The starting design is a 63-residue helical minibinder against a class 2 adenylate cyclase from Actinomycetes.

Target: MRIEAELKARLRDPDLVRETLDHQATSATSIYRDTYYDCSDGSLTAIGRELRVRTVTSNEGRRVLLTHKSPMVDEASHSKPEDETEVADAEAIDTILRSLGYNPYISFEKHCVNWQFRARGRAMLATMVTVPELDGTFLEIETIVDSLDQLPAALEAVRLQMYDLGITEDDLSTMDYTEAVTEHRDHHQATSS

Starting binder: QAFPPELQRFYDRYKNRAGDPAFKARIRELRDKQKRGELTPEEIMEFRGALAARHEYLARGQQ

In silico complex, binder last:
């Protein structure tokens, strides 16, 4: 089982955080285009499952990832088990999913900067995220664990990394990007129609 | 297409009201319960109907 032990924070000073991370690791910049799929009856979302196709565009080219996330295993962090693989053809995977009855219900971009580093005996990935439709800059830090019993210690290590960057407990966030984008678009639809 | 009767009743309840503040608040409540693992079987069915209606509502706004 692969579980992302992840915390997310809304940043008060993104430039300072970026400077700090740049001193300890090389950054990589990319744009994600995320498309989420469900049956017409909401059956995946209703039980906390996610099915996503992500196109990652960077100066190294384009990658397409198929991801399934299982229901949340930690309410405080919103950590979910996930299965992910690369696929060769975004159009083909879209056609396959639609043929199986899974249709896209939301798609949006994330503008990302990543840093990979080791800390506290763990491989960590930090990702600074902006979504053009949303306000704010977010930072996600994650490390991977193999089982639920490993999750508390891994989350504590991630929390301490957040603190080392000047992020406080009050900055930590359980914001879900799909929910936030949905709410943003719903507000515009209500005011525009 | 037709949903099973219980799902259809929930979908029908929401399909013309998916933008209403009261129904958006209920959808948020159901989503929060789902995150806590607290949904009953009936609430799962309600959430599915609400999600189906909400996805259609948002899709129409993109046209």
């Amino acid at each position: 089982m692969r579980i992302e032990a992840e915390l997310k924070a809304r940043l008060r000073d993104p430039d300072l955080v970026r400077e700090t991370l740049d001193h300890q690791a090389t950054s990589a910049t990319s744009i994600y285009r995320d498309t989420y799929y469900d049956c017409s009856d909401g059956s995946l979302t209703a039980i906390g499952r996610e099915l996503r196709v992500r196109t990652v565009t960077s100066n190294e080219g384009r990658r397409v990832l198929l991801t399934h996330k299982s229901p949340m295993v930690d309410e405080a962090s919103h950590s979910k088990p996930e299965d992910e693989t690369e696929v060769a053809d975004a159009e083909a995977i879209d056609t396959i999913l639609r043929s199986l009855g899974y249709n896209p219900y939301i798609s949006f971009e994330k503008h990302c900067v990543n840093w990979q580093f080791r800390a506290r005996g763990r491989a960590m990935l930090a990702t600074m995220v902006t979504v053009p439709e949303l306000d704010g800059t977010f930072l996600e830090i994650e490390t991977i664990v193999d089982s639920l019993d490993q999750l508390p210690a891994a989350l504590e290590a991630v929390r301490l990394q957040m603190y080392d960057l000047g992020i406080t407990e009050d900055d930590l966030s359980t914001m879900d990007y799909t929910e936030a984008v949905t709410e943003h678009r719903d507000h515009h639809q209500a005011t525009s129609s | 297409q037709a949903f099973p009767p219980e799902l259809q009743r929930f979908y029908d309840r929401y399909k013309n009201r998916a933008g209403d503040p009261a129904f958006k608040a209920r959808i948020r409540e159901l989503r929060d319960k789902q995150k806590r693992g607290e949904l009953t079987p009936e609430e799962i069915m309600e959430f599915r109907g609400a999600l189906a209606a909400r996805h259609e509502y948002l899709a129409r706004g993109q046209q």

The structures and binding effects here all come from evaluating computer models, and none is measured. Binder helix 3 lies across the target's D41 to A46 stretch, a loop running into a short helix. There, binder R48 forms a salt bridge with target D41, while binder F47 and L51 cover target T45 and A46. From helix 2, binder K24, R28, R31 and K35 face an acidic target helix carrying E179, E183 and D186. All substitutions below are in the binder.

Once K24I+Q34H is made, the binder is predicted to grip the target more loosely than the starting design does. Binder K24 originally pairs with target D186, and binder Q34 rests against target I47. The variant has no reliable modelled placement, so its contacts are unknown. Losing the charge pair is a plausible cause, but the two substitutions can't be separated.

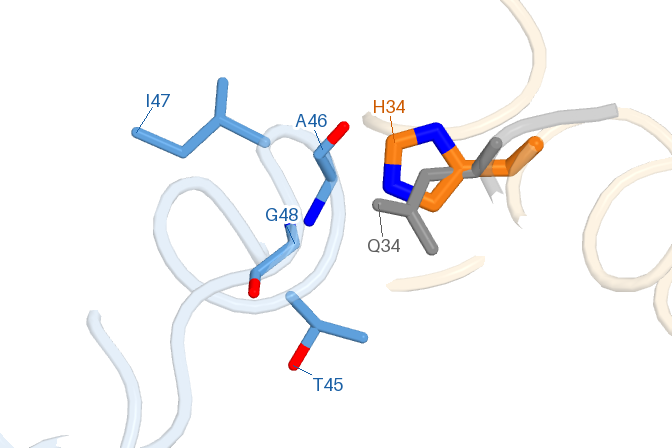
Q34H with the old side chain in gray, the new one in orange, and target T45, A46, I47 and G48 in blue. The close-ups each come from a single predicted structure, whose polar contacts are dashed; some don't hold up in repeat predictions, and the text doesn't count them.

Predicted binding after A2N+F47Y improves, making this the best design so far. Binder position 2 has no consistent target contact either way. At binder position 47, phenylalanine touches target T45 and A46, whereas tyrosine keeps only A46, and binder R54 loses its salt bridge to target D186. These contacts don't explain the gain. Both substitutions carry forward.

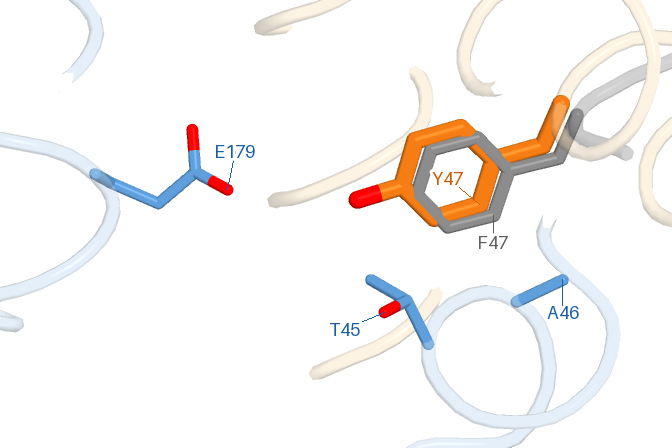
F47Y beside target T45, A46 and E179.

Y47A+L51V, compared with the best design so far, produces about equivalent predicted binding and isn't kept. Binder A47 still meets target A46, and V51 covers target G42, T45 and A46 as leucine does. This patch of small residues seems able to accept smaller nonpolar partners.

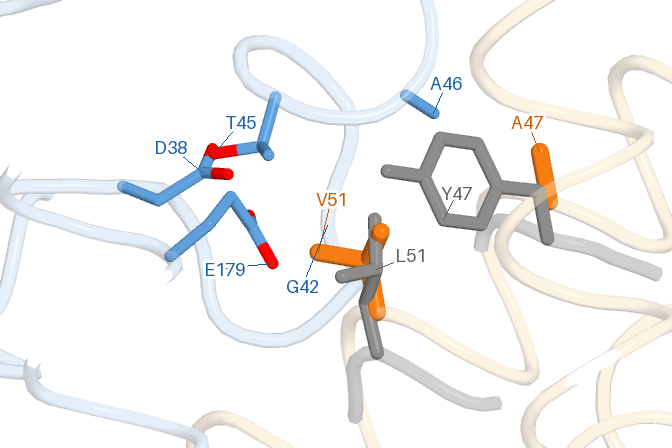
Y47A+L51V with target G42, T45 and A46.

With L39A, the binder is expected to hold on more loosely than the best design so far. In the loop before helix 3, binder L39 only grazes target A46, and alanine makes no lasting contact. That is little to lose, so the leucine may also help support the binder's own loop.

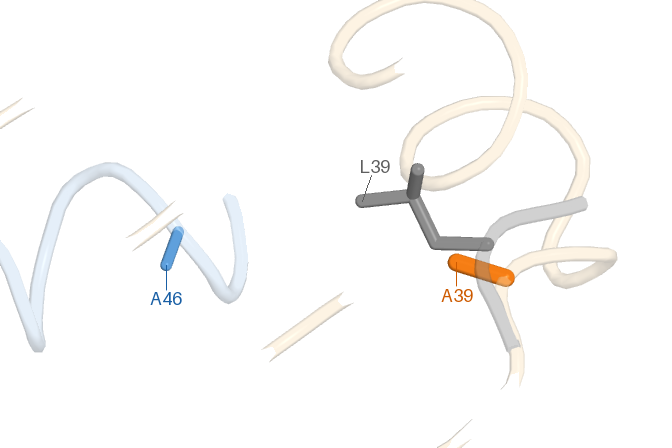
L39A near target A46.

Computed binding after K35R is essentially unchanged, and lysine stays. The lysine lies against target M72 and H78, while arginine keeps M72, gives up H78 and forms a salt bridge with target D176. The exchange may simply be an even one, since exposed charges already interact well with water.

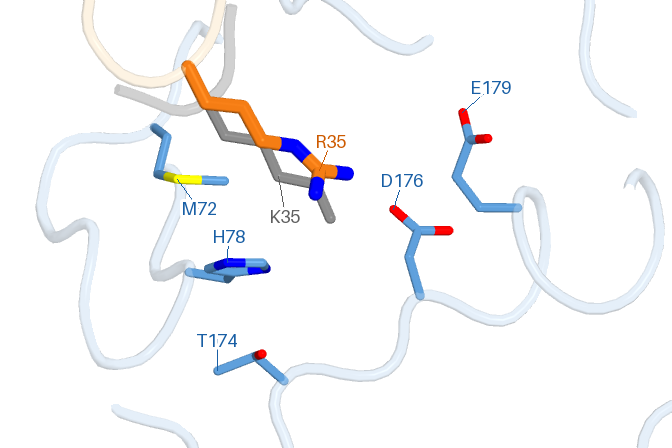
K35R among target M72, H78, D176 and E179.

Y47L+A50F gives looser predicted binding than the best design so far. Leucine keeps the tyrosine's contact with target A46, and binder position 50 makes no stable target contact before or after. Elsewhere, binder K24 trades target D186 for E183, and binder Y57 loses its backbone hydrogen bond to target Q189. The pair may shift how the binder sits, though neither substitution can be blamed alone.

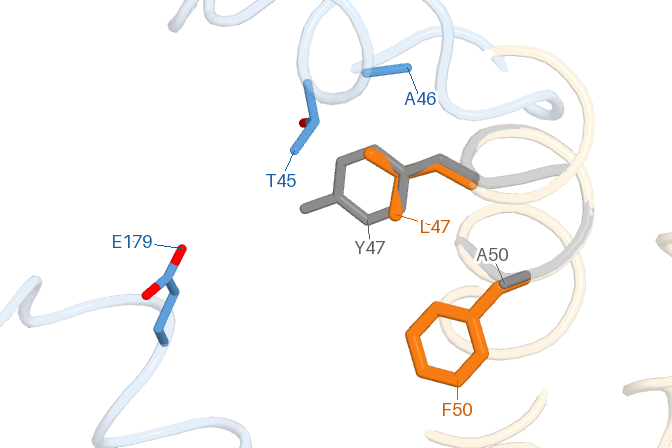
Y47L+A50F with target T45, A46 and E179.

Once R48T is made, the predicted grip is far weaker than that of the best design so far. Binder R48 pairs with target D41 and also lies against target S43 and A46. With threonine, the complex can't be modelled convincingly. A short, neutral side chain presumably replaces neither the charge nor the reach, and its branching near the backbone suits a helix poorly.

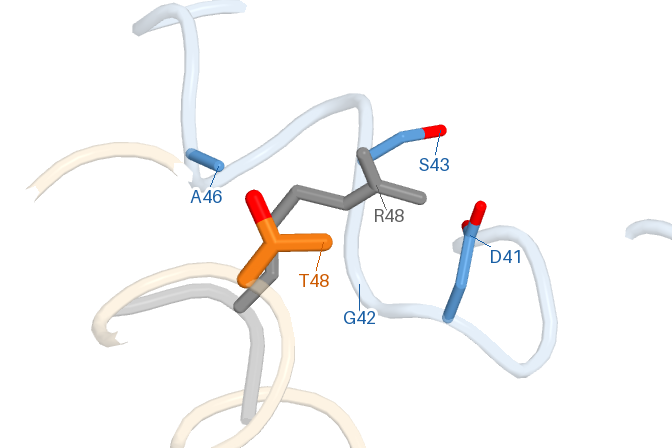
R48T beside target D41, G42, S43 and A46.

Modelled binding after A52Q+L58Y is reduced. Binder Q52 settles against target S40 and D41, which alanine only brushes. At binder position 58, leucine touches target T182, R185 and D186, and tyrosine loses R185. Either larger side chain might fit awkwardly, so added contact at one site is no guarantee of a gain.

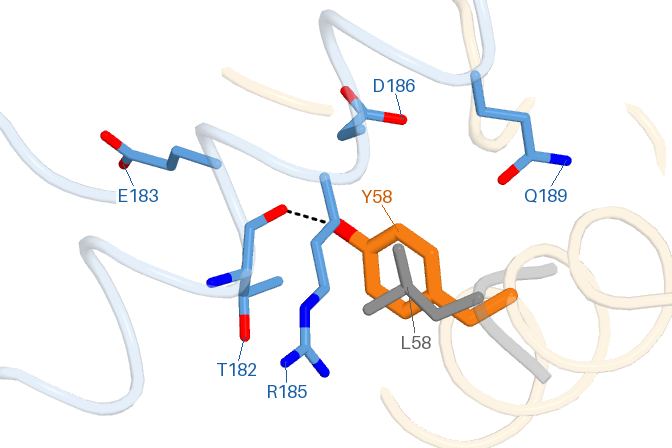
L58Y with target T182, R185, D186 and Q189.

H55R produces far tighter predicted binding than the best design so far and is carried forward with A2N+F47Y. On helix 3, the histidine touches only target Y105. Arginine keeps that contact and adds a salt bridge to target D38 and a hydrogen bond to target T45. Its length and charged, hydrogen-donating tip likely let it serve all these partners together. Binder R48 also gains a hydrogen bond to the backbone of target D41, and binder R54 pairs with target D186 again.

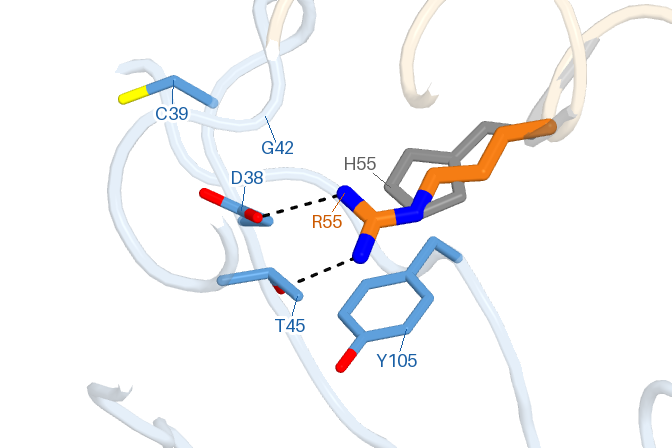
H55R among target D38, T45 and Y105.

With K24L+L51K, the binder is expected to grip far more loosely than the best design so far. No trustworthy arrangement of the complex emerges. Leucine can't make binder K24's salt bridge to target D186, and lysine puts a charge where binder L51 covers target G42, T45 and A46. Burying that charge could be costly, although either substitution may contribute.

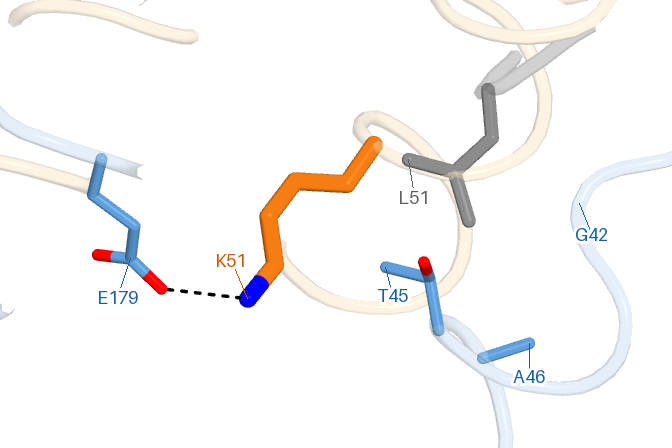
L51K beside target G42, T45, A46 and E179.

Predicted binding after L51S+R55Q falls sharply. Serine keeps target T45 but loses the leucine's contacts with target G42 and A46. Glutamine still touches target Y105 and hydrogen bonds to target D38 and T45, but the salt bridge is gone. Binder R48 also loses some of its contacts. Less nonpolar cover, the missing charge or both could account for the drop.

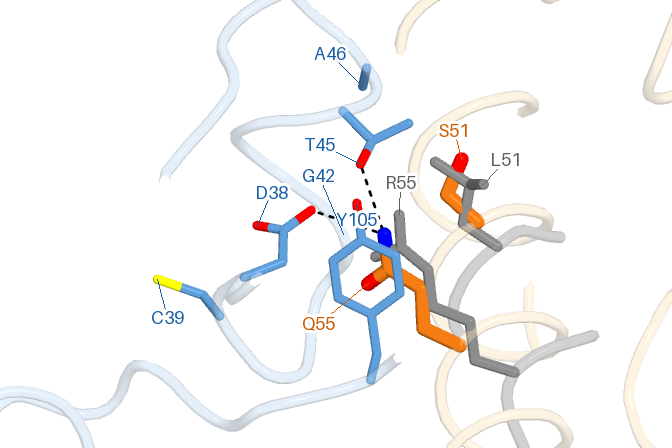
L51S+R55Q with target D38, G42, T45, A46 and Y105.

L7V yields about the same computed binding as the best design so far, which stays in place. On helix 1, leucine leans on target D41, while valine hardly reaches it. Binder R48 also loses its hydrogen bond to that residue's backbone, which suggests neither contact is essential.

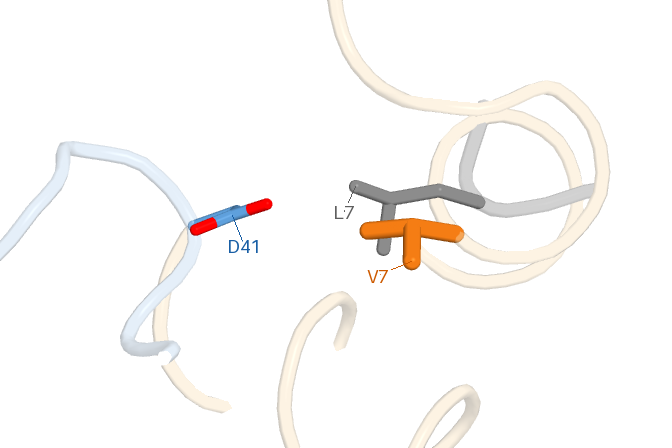
L7V near target D41.

Once R54Q is made, the binder is predicted to hold about as tightly as the best design so far, which again stands. Arginine forms a salt bridge with target D186, whereas glutamine merely skims target T182. The bridge may be dispensable because binder K24 also pairs with target D186.

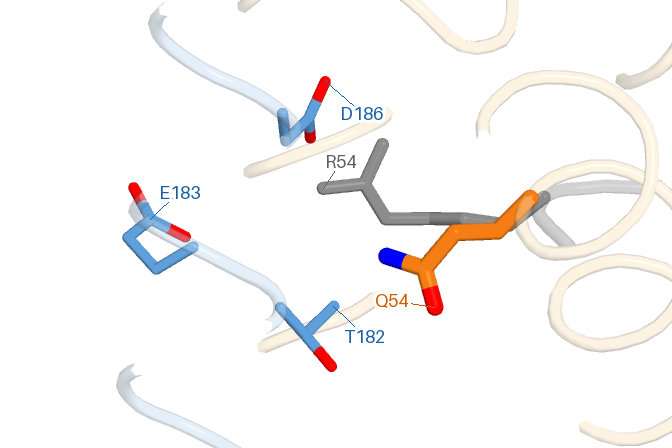
R54Q beside target T182, E183 and D186.

Modelled binding after R55P is greatly reduced. The arginine's contacts with target D38, T45 and Y105 all vanish, as do the binder's K24 salt bridge and Y57 backbone hydrogen bond. Proline lacks the backbone NH that a helix needs, so it probably distorts helix 3 as well.

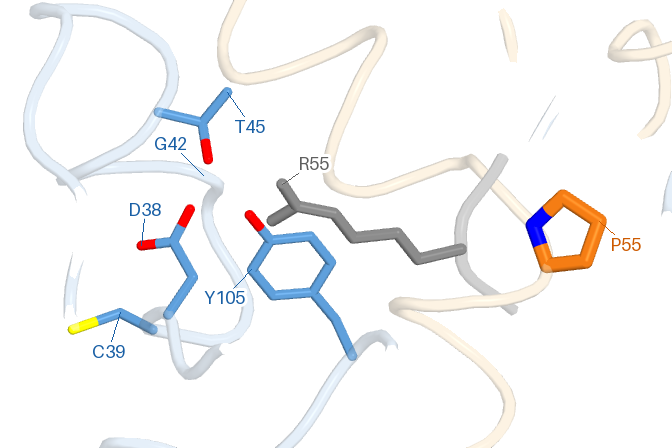
R55P with target D38, T45 and Y105.

L7V+R54Q, compared with the best design so far, produces tighter predicted binding and is kept, although each substitution alone is about neutral. As before, binder V7 draws back from target D41, Q54 gives up target D186 for a faint touch on T182, and binder R48 loses its hydrogen bond to the target backbone. The contacts don't reveal why the combination helps.

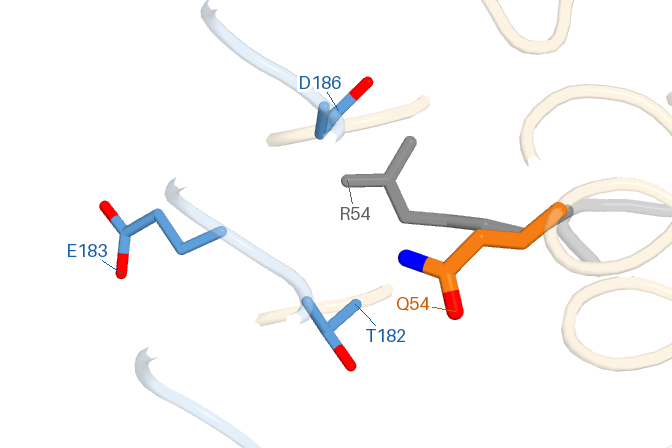
R54Q in the L7V+R54Q variant, with target T182, E183 and D186.

The best design overall is A2N+L7V+F47Y+R54Q+H55R, predicted to bind far more tightly than the start.

Final binder: QNFPPEVQRFYDRYKNRAGDPAFKARIRELRDKQKRGELTPEEIMEYRGALAAQREYLARGQQ

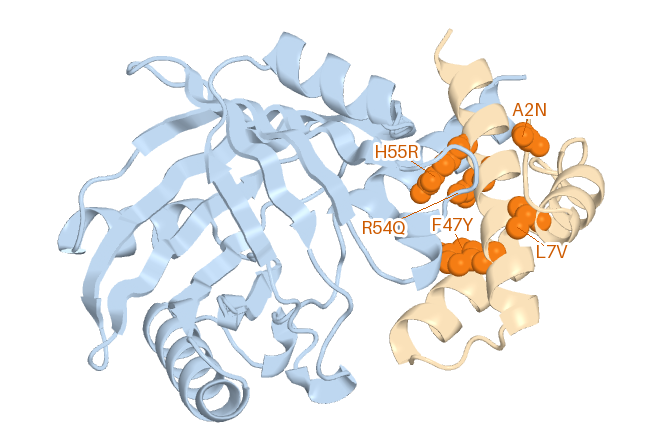
The final complex, with the target pale blue, the binder pale orange and side chains that differ from the start as orange spheres.

For this target, the predictions favor a helix carrying arginine at binder positions 48 and 55, the first meeting target D41 and the second target D38, T45 and Y105. These have the clearest support from single substitutions. Between them, binder position 51 appears to want a nonpolar side chain over target G42, T45 and A46, though it is only varied in pairs. Leucine is preferred to alanine at binder position 39.

Along the target's acidic helix, the final model pairs binder K24, R28 and K35 with target D186, E183 and E179, respectively, while binder Y57 and L58 rest on target Q189 and D186. Positive charge suits that face, but not every salt bridge pays, as binder Q54 is favored when combined with V7. The predictions argue against threonine at binder position 48 and proline at 55 and, less directly, against a polar or charged residue at 51 or a hydrophobic one at 24.